Substitutions in a minibinder designed against an actinomycete VOC family protein

The target was a VOC family protein from Actinomycetes.

Target sequence: MDVPEHYQHAVIPHIMVDDAAAAIDFYTRAFGASELFRLDGGHGRIVHAEISIEGSTLMLGDPEPPFAPPGATTPVALHVYVPDVDALTERAVAAGAELLAPPADMAYGARQSMLRDPFAHIWIFLTPLDA

Starting binder sequence: MRRLSRRNARRLLREIRKALRRLEREAKKGRSEEDLKRIARREIKRIEELADELNVELSIYVPEGVSIEIMIRTLKYLKILISRAEKSGIFSFR

Co-folded model of the target and the binder:
Amino acid sequence: MDVPEHYQHAVIPHIMVDDAAAAIDFYTRAFGASELFRLDGGHGRIVHAEISIEGSTLMLGDPEPPFAPPGATTPVALHVYVPDVDALTERAVAAGAELLAPPADMAYGARQSMLRDPFAHIWIFLTPLDA
Amino acid sequence: MRRLSRRNARRLLREIRKALRRLEREAKKGRSEEDLKRIARREIKRIEELADELNVELSIYVPEGVSIEIMIRTLKYLKILISRAEKSGIFSFR
């Protein structure tokens, strides 16, 4: 099989973002992402890129039919456990994210925030309360 | 990179497959990770040079400091994308 082993046995999110180069910069600054690689097809278009957030892979690229960026609502939220949700939320809002719900302690034992990024994807960030 | 002829796709695939086989062979010889990364960057450059010769817009960016596993992952994903284009005759990198 020519499929890389690390793609096997996982559900890997593949999101559409307009403009993907700007999105990689934002996710790096705001969410502490690390860029793994990008395949650039010219004319400012990223065909495929991968980043790592807290050790997990996220695939992204500029939109191409039949895919589009999210609208006002989305059926998907991206959950990420992070060391310090308060610091991340403050940094992300300063970088341009929209605060949908400020960090708050949840009954299930995590401090949680909810953000919409500048590319319209929704993120839920969490820090365990006994951390 | 809207159109990629079947011939050009085959040429790119041949170089990508050669790169992956070379990296596998060198890994079996016990090359250090730094040596394997150096080999991988040379192979990536060679693939980009072929793409340029074929008037195919392709840039393969792998940041400094990523592991050899990521560099190999990049090549394997590119192989999949170009294989799809060879079969369809119409090229989108998705």
């Amino acid at each position: 099989m020519d499929v890389p082993e690390h793609y096997q046995h996982a559900v890997i999110p593949h999101i559409m973002v307009d403009d993907a180069a700007a999105a990689i910069d934002f996710y790096t600054r705001a969410f502490g992402a690390s860029e793994l690689f990008r395949l650039d097809g010219g004319h400012g278009r990223i065909v495929h890129a991968e980043i790592s957030i807290e050790g997990s892979t996220l695939m992204l690229g500029d939109p191409e039919p039949p895919f589009a960026p999210p609208g006002a609502t989305t059926p998907v939220a991206l959950h990420v456990y992070v060391p310090d949700v308060d610091a991340l939320t403050e940094r992300a809002v300063a970088a341009g994210a929209e605060l949908l719900a400020p960090p708050a302690d949840m009954a299930y034992g995590a401090r949680q925030s909810m953000l919409r990024d500048p590319f319209a994807h929704i993120w839920i960030f969490l820090t365990p309360l006994d951390a | 990179m809207r159109r990629l002829s079947r011939r050009n796709a085959r040429r790119l695939l041949r170089e990508i497959r050669k790169a992956l086989r070379r990296l596998e062979r060198e890994a079996k010889k016990g090359r250090s990770e730094e040596d394997l990364k150096r080999i991988a960057r040379r192979e990536i450059k060679r693939i980009e040079e072929l793409a340029d010769e074929l008037n195919v817009e392709l840039s393969i960016y792998v940041p400094e400091g990523v592991s050899i596993e990521i560099m190999i992952r990049t090549l394997k994903y590119l192989k999949i994308l170009i294989s799809r284009a060879e079969k369809s005759g119409i090229f989108s990198f998705r």

All structures and outcomes described here were predicted by computation, and none was measured in an experiment.

(1) The starting binder served as the template for p.Ile70Leu, in helix 3, where the isoleucine rested against target Leu36. The mutant ranked far lower and was discarded. It could not be placed on the target with confidence. Since the two side chains are similar in size and hydrophobicity, the position probably depended on the particular shape of the β-branched isoleucine.

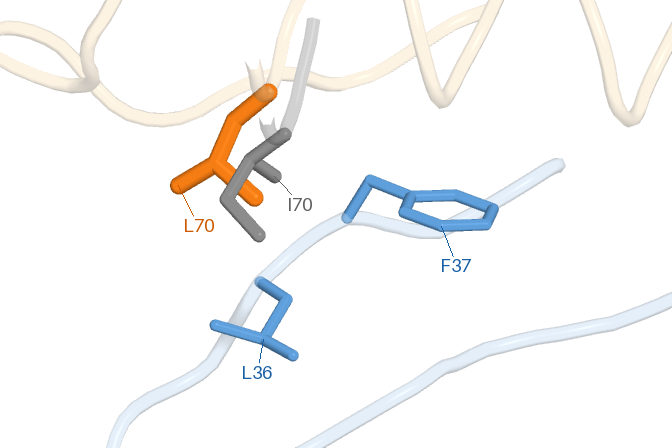
Binder p.Ile70Leu beside target Leu36 and Phe37, with the old side chain in gray, the new one in orange and target residues in blue. Each close-up shows one of several predicted models, with close polar atoms joined by dashes; the text counts only contacts that most of the models share.

(2) Two loop substitutions, p.Pro63Asp and p.Ser92Ala, were made together. Binder Pro63 lay against target Glu35, while Ser92 only grazed target Glu64. Computed binding went down, and the template was kept. Asp63 formed a main-chain hydrogen bond with target Leu36, and Ala92 brushed target Val47 and Glu64, but binder Tyr61 shifted its packing from target Glu35 to Asp40. Exchanging a rigid proline for a carboxylate near Glu35 may have been costly, although the two substitutions were not separated.

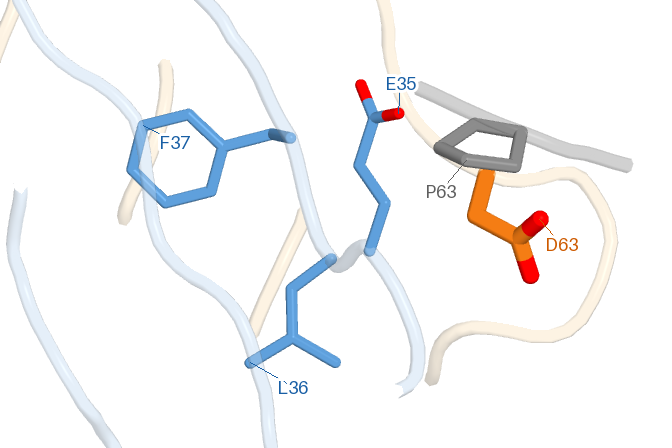
Binder p.Pro63Asp with target Glu35, Leu36 and Phe37.

(3) The substitution p.Glu57Val replaced a loop glutamate that touched target Gly42 and hydrogen-bonded to target His43. The mutant ranked about level with the template and was not adopted. Valine lost the hydrogen bond and settled against target Gly41, suggesting either that the bond contributed little or that the new packing made up for it.

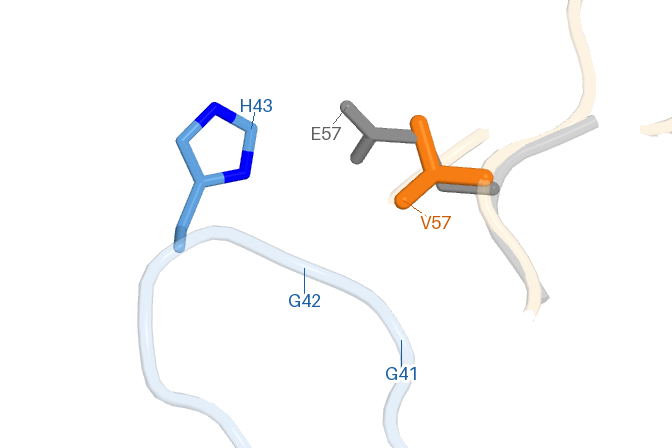
Binder p.Glu57Val with target Gly41, Gly42 and His43.

(4) In helix 3, p.Glu69Pro changed a residue that made only glancing contact with target His6. Computed binding was essentially unchanged, and the template stayed. Proline had no lasting contact with the target, and binder Lys76, Tyr77 and Lys79 lost their respective contacts with target Pro4, Tyr7 and Asp2. These interactions with the target's N-terminal segment therefore appeared to matter little.

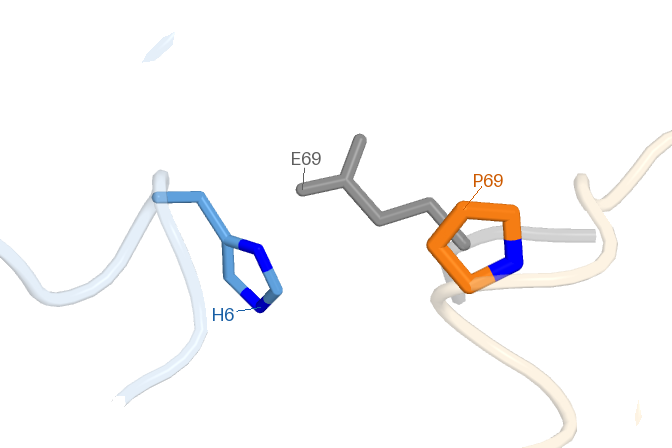
Binder p.Glu69Pro with target His6.

(5) This mutant combined p.Ile80Val, in helix 3, with p.Phe93Ile, in the C-terminal loop. Ile80 had skimmed target Asp2 and Pro4, and Phe93 had leaned on target Val47. The pair came out roughly even in the prediction and was not carried forward. Val80 made no steady target contact, whereas Ile93 met target Met16, Val47 and Glu64, and binder Arg94 reached target Phe67. The added contacts did not explain the unchanged ranking.

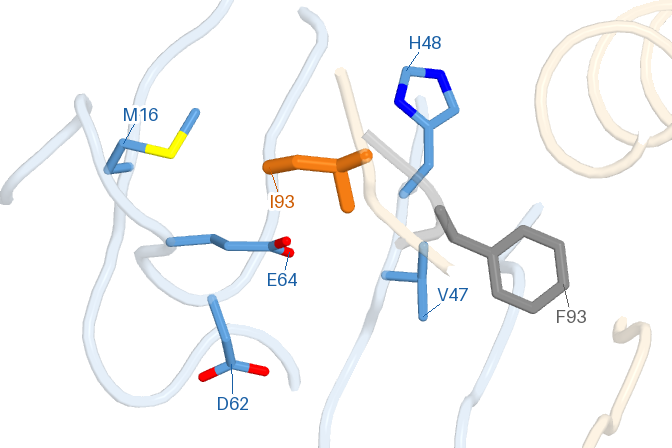
Binder p.Phe93Ile with target Met16, Val47, His48, Asp62 and Glu64.

(6) Next, p.Ile70Phe was paired with p.Arg94Glu. Ile70 sat against target Leu36, and the terminal Arg94 lightly touched target Ile46, Val47 and Asp62 to Glu64. Computed binding went down sharply, and neither substitution was retained. No reliable bound arrangement emerged. Phenylalanine may have been too bulky for position 70, in keeping with its sensitivity to leucine, or glutamate may have been repelled by the target's nearby acidic residues.

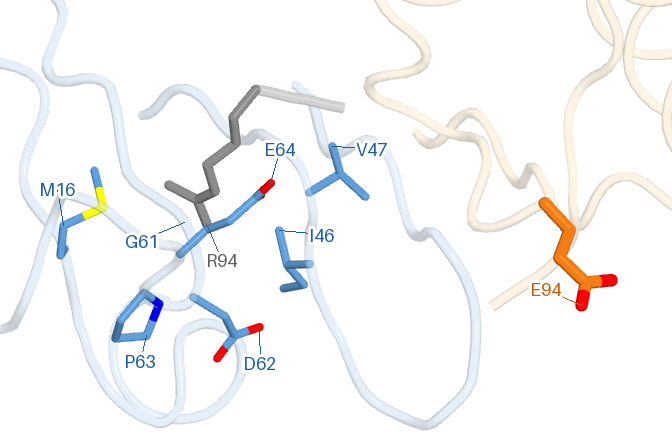
Binder p.Arg94Glu, superimposed on the template's pose, with target Met16, Ile46, Val47 and Gly61 to Glu64.

(7) Near the binder's N-terminus, p.Arg2Gln replaced a loop arginine lying close to target Arg45. The mutant came out ahead in the prediction and became the template. Gln2 hydrogen-bonded to the backbone of target Gly41. Binder Met1 and Phe93 also gained packing against target Glu64 and Phe67, respectively, and Arg94 bonded to the backbone of target Pro65. The neutral amide probably relieved repulsion between two positive charges while supplying a polar partner for the target loop.

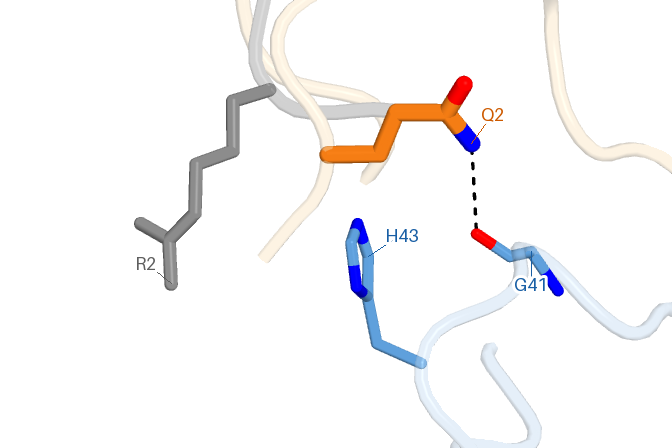
Binder p.Arg2Gln with target Gly41 and His43.

(8) Helix 3 received both p.Lys76Asn and p.Leu78Phe. Lys76 had been in marginal contact with target Asp2, and Leu78 had packed against target Leu39. The mutant came out far behind in the prediction and was set aside. Its position on the target was too uncertain for contacts to be assigned. Asparagine, which favors helices less than lysine, and the larger ring at position 78 may together have disturbed the helix, but their shares could not be determined.

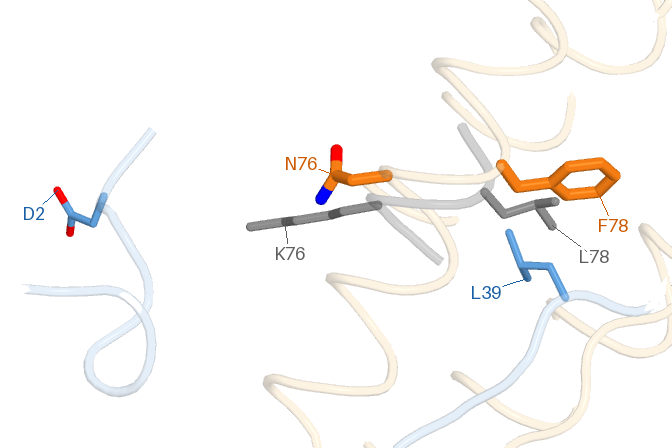
Binder p.Lys76Asn and p.Leu78Phe with target Asp2 and Leu39.

(9) The substitutions p.Thr74Ala and p.Phe93Asn were introduced together. Thr74, in helix 3, rested on target Phe37, while the loop residue Phe93 by then contacted target His14, Met16, Val47, Glu64 and Phe67. Computed binding went up, and both entered the template. Ala74 kept the contact with Phe37. Asn93 gave up much of the ring's packing but hydrogen-bonded to target His48 and the backbone of Val47, retaining a backbone hydrogen bond to Glu64. The gain could have come from these polar contacts, from a small, helix-favoring residue against Phe37, or from both.

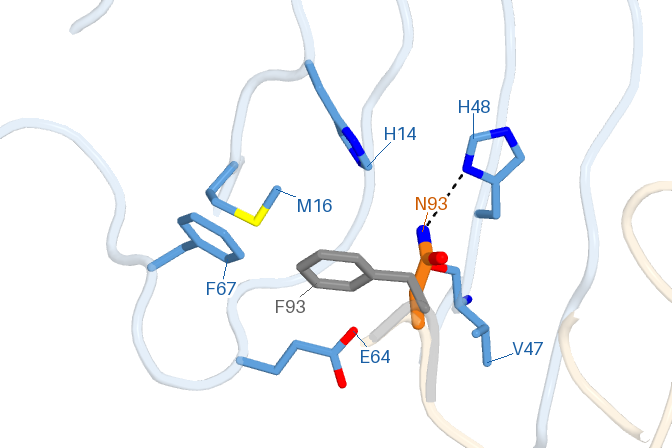
Binder p.Phe93Asn with target His14, Met16, Val47, His48, Glu64 and Phe67.

(10) This mutant carried p.Leu58Met, at a loop position that grazed target Asp40, and p.Tyr77Phe, at a helix 3 position packed against target Leu39 and His48. It ranked lower than the template and was dropped. Met58 still only grazed Asp40, and Phe77 kept His48 but lost Leu39. Binder Asn93 also lost its hydrogen bonds to target Val47 and His48. The tyrosine hydroxyl may have helped to organize this polar region, though an effect of the methionine could not be excluded.

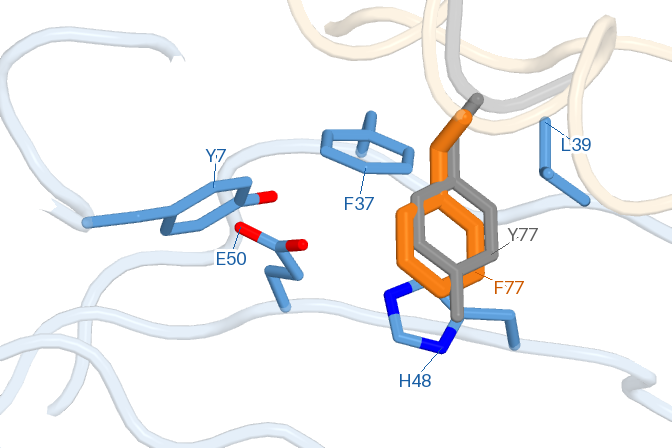
Binder p.Tyr77Phe with target Tyr7, Phe37, Leu39, His48 and Glu50.

(11) At the binder's C-terminus, p.Arg94Phe replaced an arginine in light contact with target Glu64, Pro65 and Pro66. The mutant ranked higher and was taken as the template. Phe94 packed among target His14, Met16, Glu64 and Phe67 and made a backbone hydrogen bond to Glu64. Its ring apparently covered the largely nonpolar patch that binder Phe93 had vacated, while Asn93 kept its hydrogen bonds.

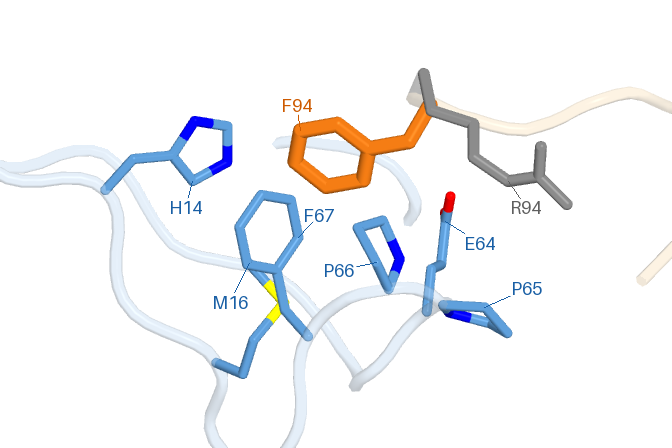
Binder p.Arg94Phe with target His14, Met16, Glu64, Pro65, Pro66 and Phe67.

(12) Here p.Leu58Met was combined with p.Ala74Glu. The loop leucine brushed target Asp40, and the helical alanine lay against target Phe37. Computed binding went down steeply, leaving the template in place. No bound structure could be predicted with confidence. The likelier cause was a long, charged side chain forced against the aromatic ring, since Met58 had been compatible with a defined complex in mutant 10, but neither substitution was tested alone.

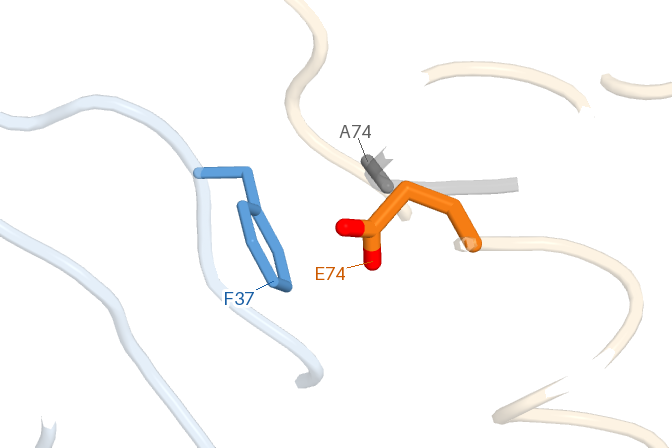
Binder p.Ala74Glu with target Phe37.

(13) The substitution p.Phe94Tyr added a hydroxyl to the terminal ring that sat among target His14, Met16, Glu64 and Phe67. The mutant came out behind in the prediction, so phenylalanine stayed. Tyr94 kept the same packing partners and hydrogen-bonded to His14, but lost the backbone hydrogen bond to Glu64. The hydroxyl may have shifted the residue or been costly to remove from water, and a new salt bridge between binder Lys76 and target Asp2 evidently did not compensate.

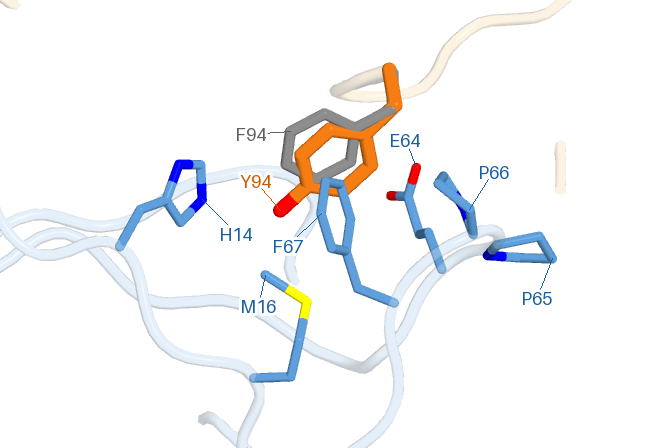
Binder p.Phe94Tyr with target His14, Met16, Glu64, Pro65, Pro66 and Phe67.

(14) In the loop before strand 1, p.Leu58Tyr replaced the leucine that skimmed target Asp40. Computed binding went down, and the substitution was not kept. Tyr58 made only faint contact with target Asp40 and Gly41. The larger ring thus added little to the interface, but the contacts did not account for the decline.

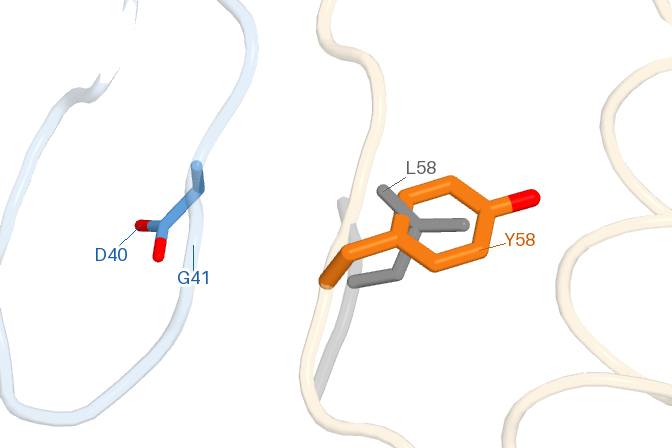
Binder p.Leu58Tyr with target Asp40 and Gly41.

(15) In the loop after strand 1, p.Pro63Tyr replaced the proline resting on target Glu35. This mutant ranked lower, and the template was unchanged. Tyr63 still lay against Glu35 and gained a main-chain hydrogen bond with target Leu36, as aspartate had in mutant 2. That both mutants fell behind despite this bond suggested that proline's restraint of the loop was worth more than a free backbone amide.

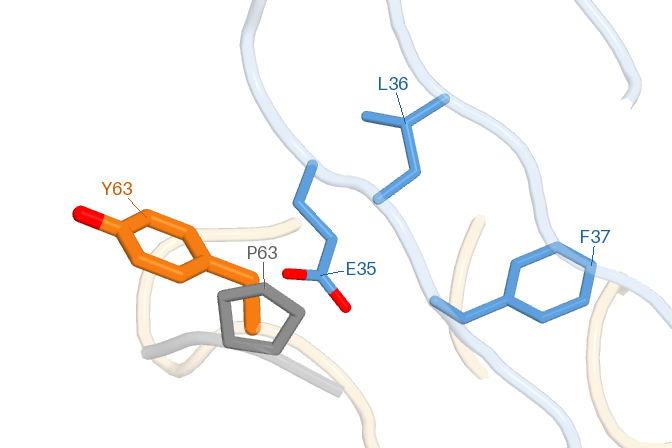
Binder p.Pro63Tyr with target Glu35, Leu36 and Phe37.

(16) The loop substitution p.Val62Tyr was paired with p.Leu78Phe in helix 3. Val62 lightly touched target Leu36 and Phe37, and in this template Leu78 only brushed target Leu39. The pair came out behind in the prediction and was not adopted. Tyr62 packed against Phe37, while Phe78 remained at the edge of Leu39. Binder Leu58 and Leu81 gained contact with Leu39, but Met1, Gln2 and Glu57 lost their respective interactions with target Glu64, Gly41 and Gly42. One or both larger side chains may have shifted the binder away from these target loops.

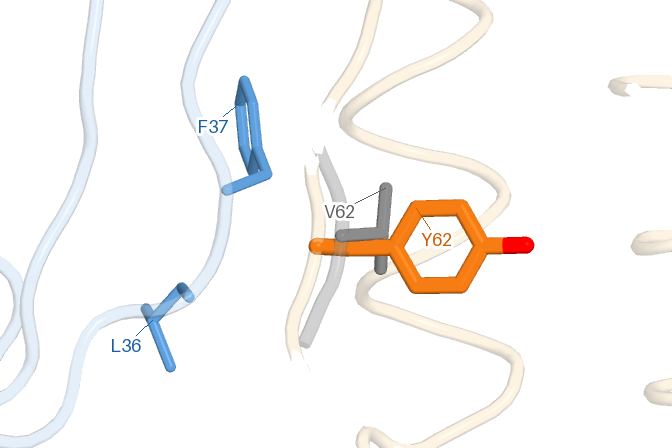
Binder p.Val62Tyr with target Leu36 and Phe37.

The best design overall was mutant 11, which carried p.Arg2Gln, p.Thr74Ala, p.Phe93Asn and p.Arg94Phe. It ranked far higher than the starting binder, and its interface was predicted with confidence.

Final binder sequence: MQRLSRRNARRLLREIRKALRRLEREAKKGRSEEDLKRIARREIKRIEELADELNVELSIYVPEGVSIEIMIRALKYLKILISRAEKSGIFSNF

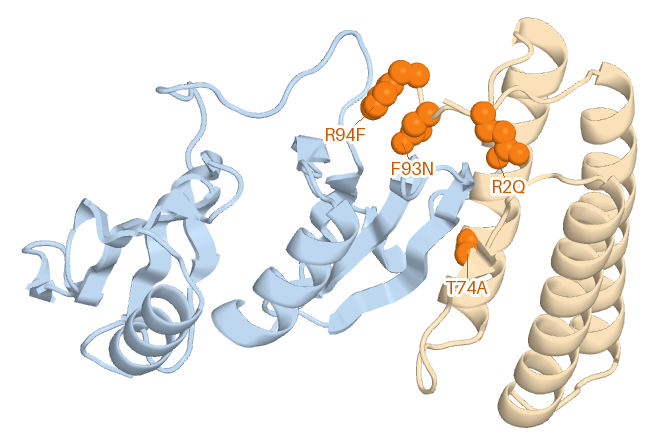
The whole final complex, with the target in pale blue, the binder in pale orange and the side chains that differ from the start as orange spheres.

The predictions favored a binder that engaged the target strand from Glu35 to Asp40 through both backbone and side chains. Binder Ser59 and Tyr61 made main-chain hydrogen bonds with target Asp40 and Arg38, while Ile60 and Pro63 rested on target Leu39 and Glu35. On helix 3, the preferred combination was isoleucine at position 70 against target Leu36, a small uncharged residue at 74 against target Phe37, and tyrosine at 77, which in the final design touched target Leu39 and hydrogen-bonded to His48. At the binder's termini, the predictions favored a neutral polar residue at position 2 near target Gly41 and Arg45, asparagine at 93 bonding to target Val47 and His48, and phenylalanine at 94 over target His14, Met16 and Phe67.

Single substitutions argued against arginine at binder position 2, leucine at 70, and tyrosine at 58, 63 or 94. With less certainty, because they were tested only in pairs, the predictions also disfavored acidic residues at 63, 74 or 94, aromatic rings at 62, 70 or 78, asparagine at 76, and loss of the hydroxyl at 77.